# Mutating a minibinder against homoserine dehydrogenase

The target is the NAD binding domain of a bacterial homoserine dehydrogenase.

Target sequence: MESVRVALLGAGRTGHAFLREMLGYDYIEVIGVCDLEEDAPGLEMARKNGLMTTLDPMELLSLGEQIDILVDLSGDLSQKRQIKDYFERIDNTHTIIMHDLVARLCISLATRQNCLLPTIHPADTGIGV

Starting binder: SALERAIDRLQEKTEAARRTGSPEDVREAFDALDDVKREAFAAIDTEKDPELYRKLGIALLVASNVLYWNS

Backbone model:
């Protein structure tokens, strides 16, 4: 069976919900999860499921073309620039990067929320959404 | 429907942003995306047409990639 390899950048409230949904599908392979907060709920879930976790976004990006879809939930313009610069430097034209607004909309609808899940939880962690 | 009209506008504005990359076209595409967000939440319990949701998914996928690279 063909599968889609997904890397998740941002594992706060929205990232946790996104990861939980993705783990329910056999055709989705989560190959890495990143957040700057060691105790982010999505990182805890990733560890429980034996997934690769990191606190360093560059370690996640180093997976390169193994990533079919990178879900960038950071909402941070500096982080977006670093991601785009890195993929351009290694000539990665394979990876589709999902914009945080689109990712938040998709997961909010999938989980039947009546409003958009936040980019940043009230605690403001810079990446944790 | 209001949701379908919002999706159509998103597709139009996304294509403009893809073609030009201009800040104005990118801003208008984000505005259209916000309209889709609003209409999708308004319709979540009443809209059941699977073809409309397929159209929504395609439009969101294209917009996501275009807006990420142009913002």
């Amino acid at each position: 069976m063909e599968s889609v390899r997904v890397a998740l950048l941002g594992a706060g409230r929205t990232g946790h919900a996104f990861l939980r949904e993705m783990l329910g599908y056999d055709y989705i392979e989560v190959i890495g999860v990143c957040d700057l907060e060691e105790d982010a709920p999505g990182l805890e879930m990733a560890r429980k499921n034996g997934l690769m976790t990191t606190l360093d976004p560059m370690e996640l990006l180093s997976l390169g073309e193994q990533i079919d879809i990178l879900v960038d939930l950071s909402g941070d313009l500096s982080q977006k620039r670093q991601i785009k610069d890195y993929f351009e430097r290694i000539d990665n034209t394979h990876t589709i990067i999902m914009h945080d607004l689109v990712a938040r909309l998709c997961i909010s609808l999938a989980t039947r929320q009546n409003c958009l899940l936040p980019t940043i939880h009230p605690a403001d962690t810079g990446i944790g959404v | 429907s209001a949701l379908e009209r919002a999706i159509d506008r998103l597709q139009e504005k996304t294509e403009a942003a893809r073609r030009t990359g201009s800040p104005e076209d990118v801003r208008e595409a984000f505005d259209a995306l916000d309209d889709v967000k609003r209409e999708a939440f308004a319709a979540i319990d009443t809209e059941k047409d699977p073809e409309l949701y397929r159209k929504l998914g395609i439009a969101l996928l294209v917009a996501s990639n275009v807006l990420y690279w142009n913002s």

All structures and binding outcomes here are computed predictions, not measurements.

## Design 1: S64N

Ser64, in the binder's third helix, hydrogen-bonds to the backbone of target His99 and rests against Val102. With asparagine there, predicted binding is weaker. No reliable bound arrangement emerges, perhaps because the larger amide does not fit so close to the target backbone. The starting sequence remains the working design.

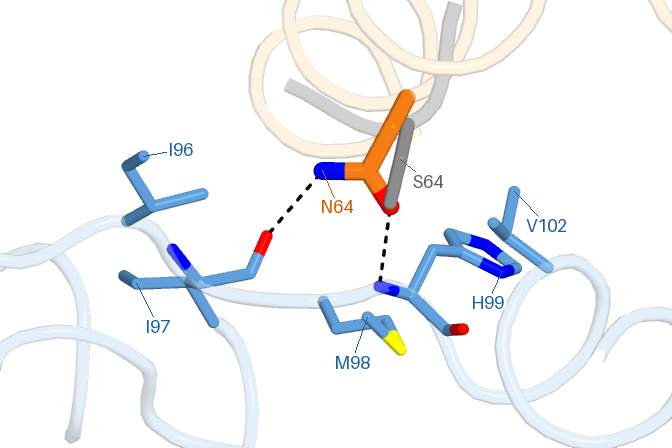
S64N near target His99 and Val102, with the old side chain gray, the new one orange and target residues blue. Only one of the repeated predictions is pictured each time, with dashes for its possible hydrogen bonds; only those that persist from model to model count as bonds in the text.

## Design 2: F41K and Y68G

Binder Phe41 covers target Leu105, Ser108, Leu109 and the Asn114 to Leu116 loop. Binder Tyr68 hydrogen-bonds to target Asp72 and lies among Lys80, Lys84, Ile97 and His99. The pair comes out behind in the prediction and is dropped. Its placement is uncertain, and losing either ring could remove useful packing.

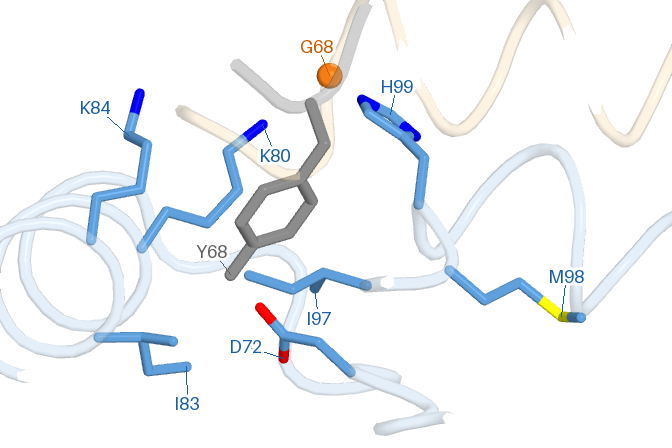
Y68G overlaid on the earlier pose, among target Asp72, Lys80, Ile97 and His99.

## Design 3: L33Q and A40Q

On the binder's second helix, Leu33 meets target Leu101 and Val102, while Ala40 meets target Leu109. The glutamines give a predicted loss and are not kept. The binder has no dependable pose, possibly because polar amides suit these oily surfaces poorly.

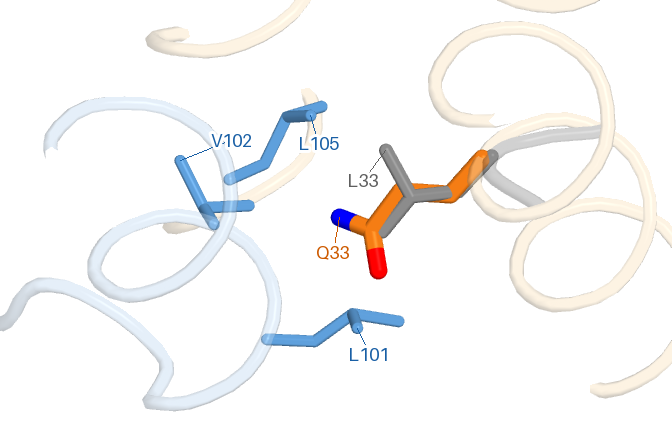
L33Q superimposed on the earlier pose, beside target Leu101, Val102 and Leu105.

## Design 4: F41L and D45N

Binder Phe41 spans the target's Leu105 helix and the adjoining loop, and binder Asp45 forms a salt bridge with target Arg112. This is a better predicted binder and becomes the working design.

Leu41 retains target Leu105, Asn114 and Cys115, Asn45 only grazes target Arg112, and binder Ser71 loses its hydrogen bond to target Lys80. These thinner contacts do not explain the gain, and neither mutation can be credited alone.

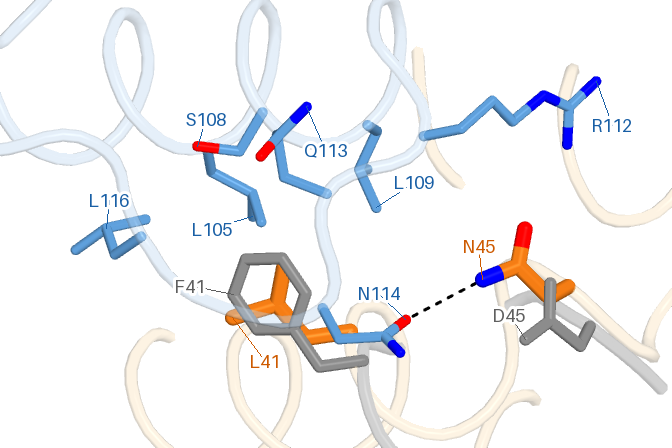
F41L and D45N with target Leu105, Leu109, Arg112 and Asn114.

## Design 5: S64Q and W69E

Binder Ser64 bonds to the target's His99 backbone, and binder Trp69 lies against target Lys84, Glu88 and Ile97. Predicted binding is much weaker, so both mutations are discarded. With no trustworthy pose, the reasons are tentative: glutamine may be too long, and glutamate may be repelled by target Glu88.

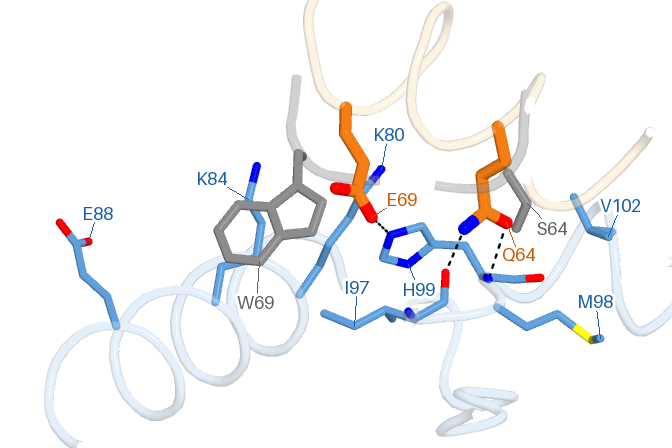
S64Q and W69E near target Lys84, Glu88, Ile97 and His99.

## Design 6: Y68K

Binder Tyr68 combines a hydrogen bond to target Asp72 with broad ring packing. Lysine brings a large predicted loss and no clear binding position, so tyrosine stays. Although lysine could in principle pair with Asp72, a flexible charged chain probably cannot fill the site as the ring does.

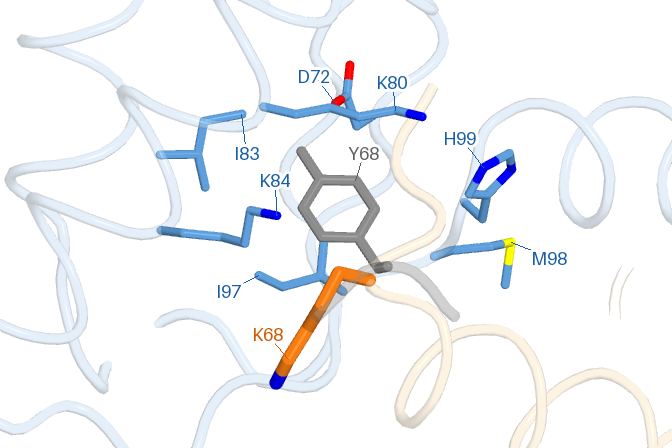
Y68K placed on the earlier pose, with target Asp72, Lys80, Lys84 and Ile97.

## Design 7: I44V and W69R

Binder Ile44 touches target Leu109 and Arg112, with a backbone hydrogen bond to the latter. Binder Trp69 leans on target Lys84, Glu88 and Ile97. The design comes out far ahead in the prediction, and both mutations are carried forward.

Val44 packs against target Leu109, Arg112 and Asn114. Arg69 keeps target Ile97 and hydrogen-bonds to the backbone of Asn92 and Thr95. Nearby, binder Leu61 gains target Ile96, binder Ser64 bonds to the target's Ile97 backbone, and binder Tyr68 trades target Lys84 for Ile83. Arginine is a long hydrogen-bond donor suited to exposed loop carbonyls and may seat the third helix better, though valine's share cannot be separated.

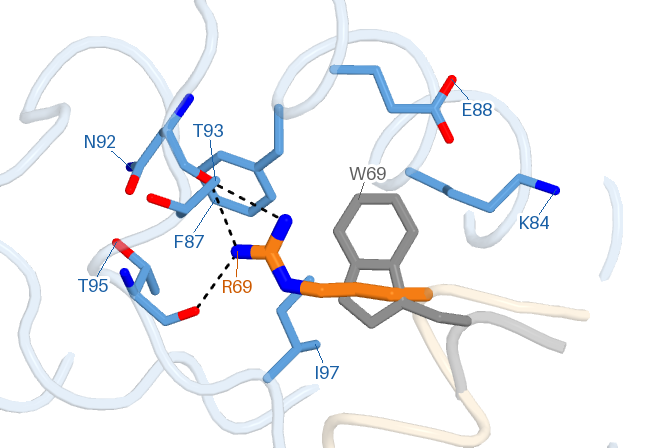
W69R beside target Asn92, Thr95 and Ile97.

## Design 8: K48R and Y53W

Neither Lys48 nor Tyr53 of the working design touches the target consistently. Mutating both produces a much poorer predicted binder, which is set aside. Trp53 reaches target Leu109 while Arg48 finds no steady partner, so the contacts leave the loss unexplained.

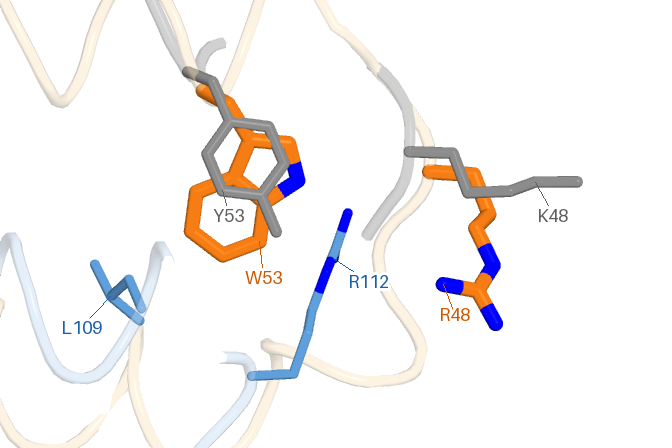
Y53W and K48R with target Leu109 and Arg112.

## Design 9: Y68W

Binder Tyr68 now sits among target Lys80, Ile83, Ile97 and His99, still bonded to Asp72. Tryptophan underperforms in silico by a wide margin and is not adopted. It keeps those contacts and adds target Lys84, but binder Arg69 loses its hold on target Asn92 and Ile97. The larger ring seems to fit at its neighbor's expense.

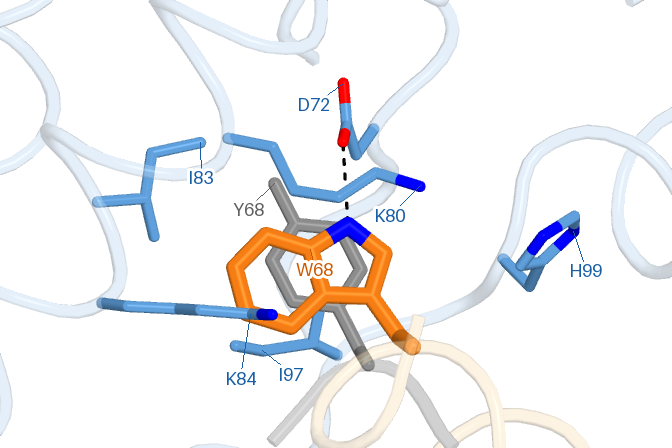
Y68W among target Asp72, Ile83, Lys84 and Ile97.

## Design 10: D34L and Y53W

Binder Asp34 and Tyr53 both lack steady target contacts. Predicted binding is essentially unchanged, and the working design stands. Leu34 brushes target Leu101, Trp53 meets target Leu109, and binder Phe30 shifts from target His99 to Leu101. Added nonpolar contact evidently does not guarantee a predicted gain.

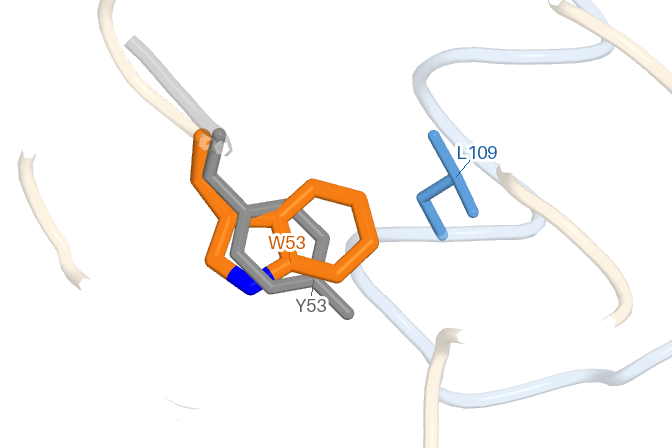
Y53W next to target Leu109.

## Design 11: N45I and L60F

In the working design, Asn45 now hydrogen-bonds to the backbone of target Arg112, and Leu60 contacts target Leu105. The pair falls far behind in the prediction and is dropped. No convincing pose is found. Isoleucine cannot make a side-chain hydrogen bond and phenylalanine may crowd the target helix, so either could be responsible.

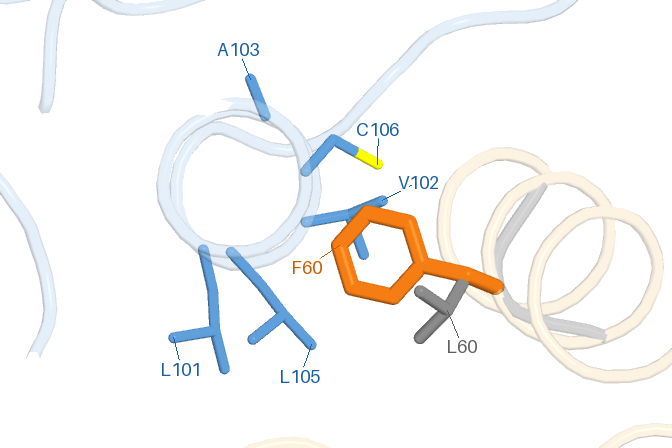
L60F overlaid on the earlier pose, facing target Val102, Leu105 and Cys106.

## Design 12: Y53W and L67I

Tyr53 and Leu67, both on the binder's third helix, make no lasting contact with the target. The result is a predicted gain, and both mutations join the working design.

Trp53 again meets target Leu109 and binder Phe30 gains target Leu101, while Ile67 stays off the interface. Covering these leucines may help, but Trp53 made the same contact in designs 8 and 10 without a gain. The accompanying mutation appears to matter in ways the contacts do not show.

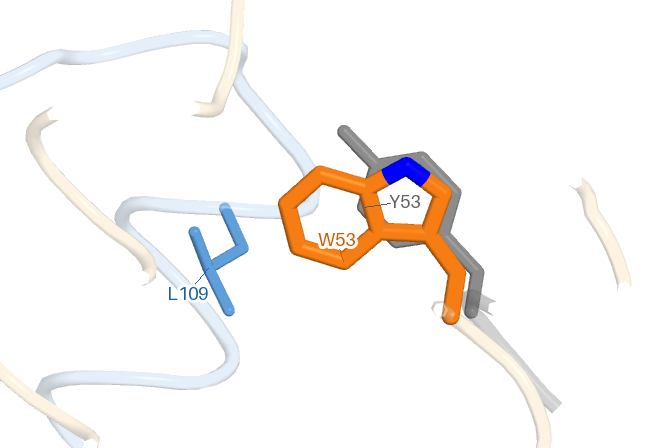
Y53W alongside target Leu109.

## Design 13: L41F and Y68D

Binder Leu41 lies against target Leu105 and the Asn114 to Leu116 loop, and binder Tyr68 bonds to target Asp72. A large predicted loss rules out the pair, which cannot be placed reliably. Aspartate would remove the ring and put a negative charge near Asp72, although the return to phenylalanine may also contribute.

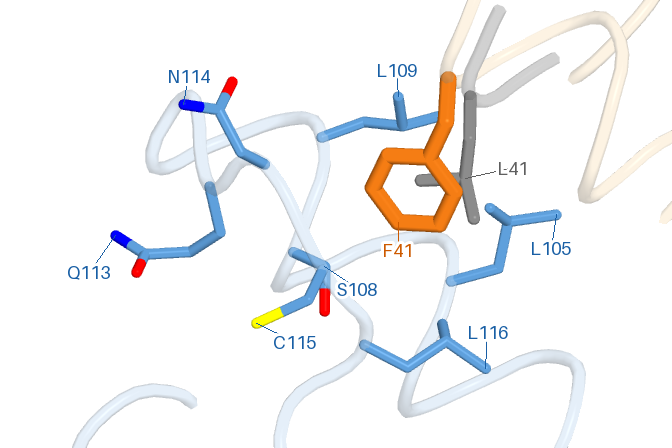
L41F with target Leu105, Asn114, Cys115 and Leu116.

## Design 14: V44I and R69Y

Binder Val44 touches target Leu109, Arg112 and Asn114, while binder Arg69 bonds to the target backbone at Asn92 and Thr95. Predicted binding is far weaker, and neither change is kept.

Tyr69 holds target Thr95 and Ile97 but misses Asn92, and Ile44 misses target Asn114. Binder Asn45 and Leu61 lose target Arg112 and Ile96, respectively. This partly undoes design 7, suggesting that its valine and arginine combination also supports neighboring contacts.

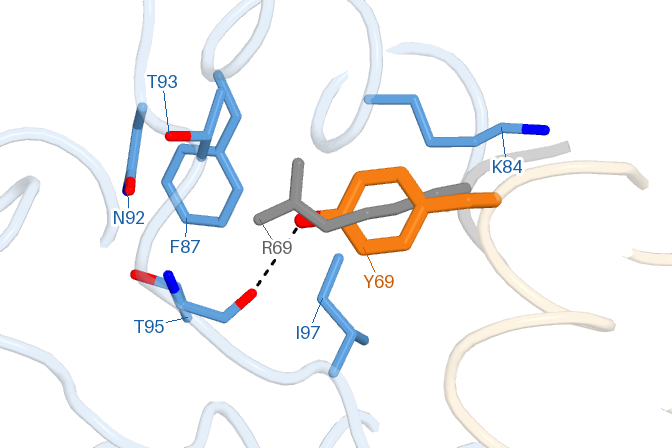
R69Y near target Asn92, Thr95 and Ile97.

## Design 15: L33F

Binder Leu33 nestles against target Leu101 and Val102. Phenylalanine makes a much poorer predicted binder, so leucine remains. The ring adds target Leu105, and binder Ile67 and Tyr68 gain contacts too. However, binder Phe30, Lys37 and Asn65 lose target Leu101, Leu116 and Ile96, respectively. The extra bulk probably shifts both helices.

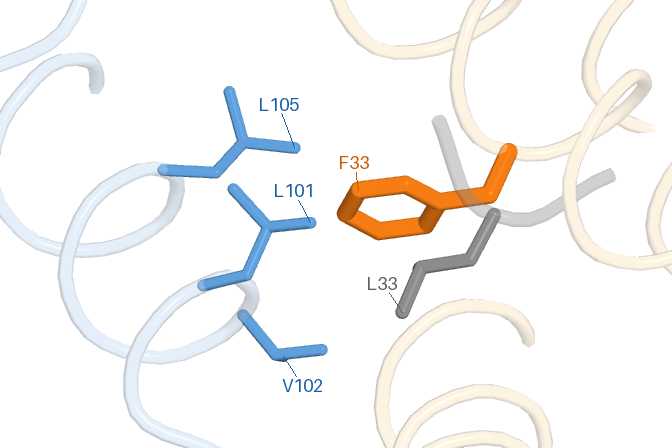
L33F against target Leu101, Val102 and Leu105.

## Design 16: L41E and V44L

Binder Leu41 and Val44 together cover target Leu105, Leu109 and much of the following loop. This design underperforms heavily in silico and is discarded. Glu41 scarcely reaches target Leu105, Leu44 misses target Asn114, and binder Asn45 loses its bond to target Arg112. A charge on a nonpolar patch, extra bulk at position 44, or both may loosen this end of the helix.

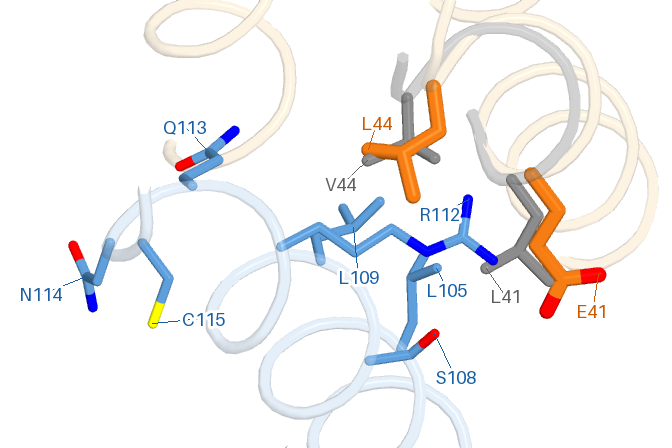
L41E and V44L with target Leu105, Leu109, Arg112 and Asn114.

## Design 17: L60Y

Binder Leu60 rests on target Leu105. Tyrosine comes out far behind in the prediction, with no well-defined pose, and the working design is retained. Together with design 11, this single mutation suggests there is too little room for an aromatic ring here.

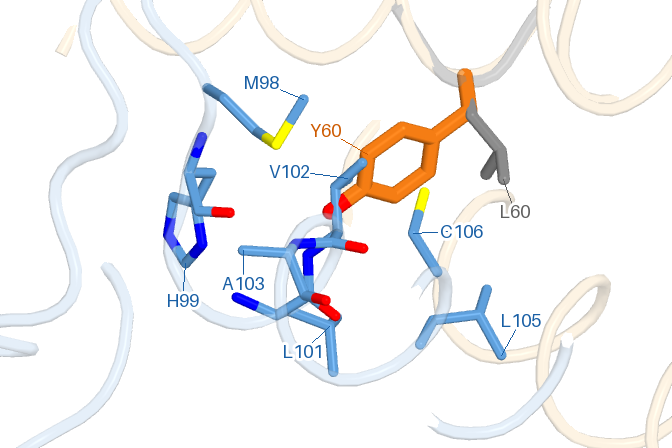
L60Y superimposed on the earlier pose, near target Val102, Leu105 and Cys106.

## Design 18: D34L

Asp34, on the binder's second helix, has no regular target partner. With leucine, predicted binding is stronger, and the mutation is kept. Leu34 only skims target Leu101, so packing explains little. Leucine's greater helix preference or the removal of a charge may help, but the level result in design 10 suggests that context matters.

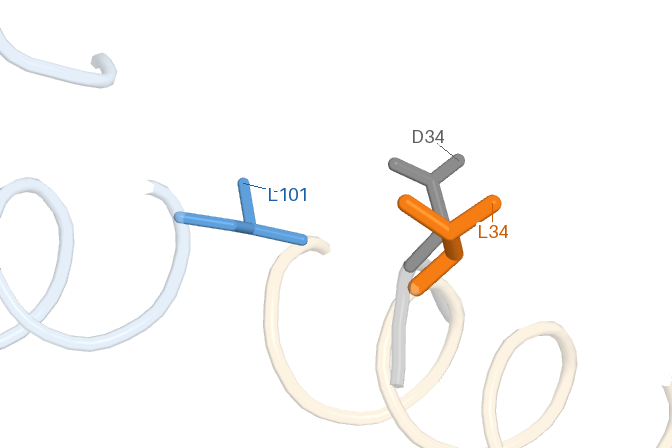
D34L beside target Leu101.

## Design 19: V44Q and L60V

Binder Val44 contacts target Leu109, Arg112 and Asn114, and binder Leu60 contacts target Leu105. The predicted loss is large, and the pair is rejected.

Gln44 keeps target Leu109 and bonds to the Gln113 backbone, while Val60 touches target Val102 instead of Leu105. Binder Ala40 loses target Leu109, and binder Leu41 loses target Asn114 and Cys115. The new hydrogen bond apparently cannot repay the lost packing.

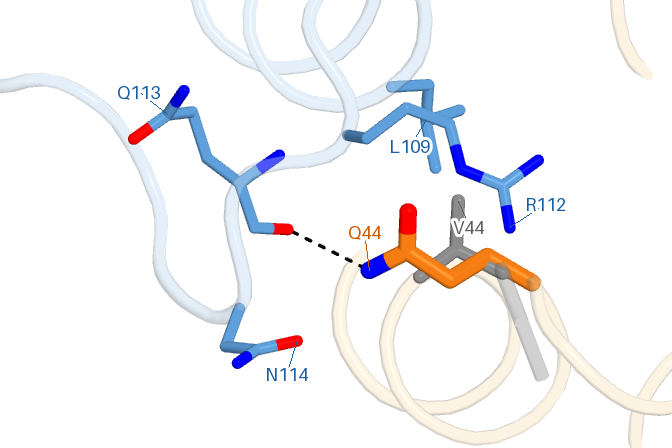
V44Q among target Leu109, Arg112, Gln113 and Asn114.

## The final design and what the predictions favor

Design 18 is the best overall and a far better predicted binder than the start. It carries D34L, F41L, I44V, D45N, Y53W, L67I and W69R.

Final sequence: SALERAIDRLQEKTEAARRTGSPEDVREAFDALLDVKREALAAVNTEKDPELWRKLGIALLVASNVIYRNS

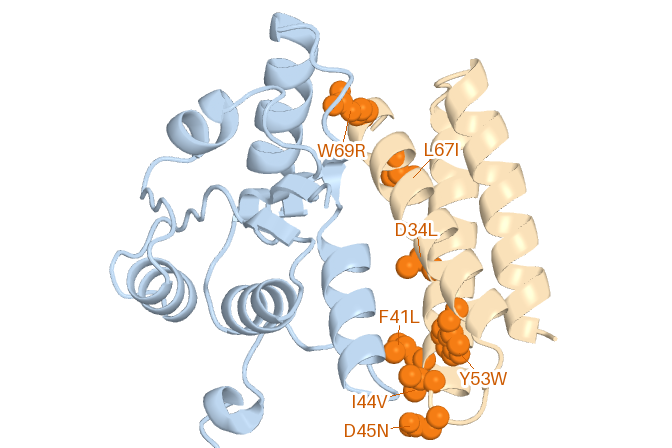
The final complex, with the target pale blue, the binder pale orange and side chains that differ from the start as orange spheres.

Along the target's nonpolar stripe of Leu101, Val102, Leu105 and Leu109, the predictions favor compact aliphatic binder residues: Leu33, Ala40, Leu41, Val44 and Leu60. At the rim they favor Leu34, and Trp53 together with Ile67, though these gains depend on context. Binder Asn45 adds a hydrogen bond to the target's Arg112 backbone.

Around target Ile97, they favor hydrogen bonding supported by packing. On the binder, this means a small Ser64 and its neighbor Asn65 against the target backbone, Leu61 on target Ile96, Tyr68 bonded to target Asp72, and a long Arg69 reaching the backbone of target Asn92 and Thr95.

The predictions disfavor aromatic bulk at binder positions 33 and 60, longer amides at 64, and every tested replacement of Tyr68. Designs with a charge at 41 or a side chain larger than valine at 44 also fare poorly, though those changes always came paired with another. Above all, the predictions favor side chains that fit without costing their neighbors contacts.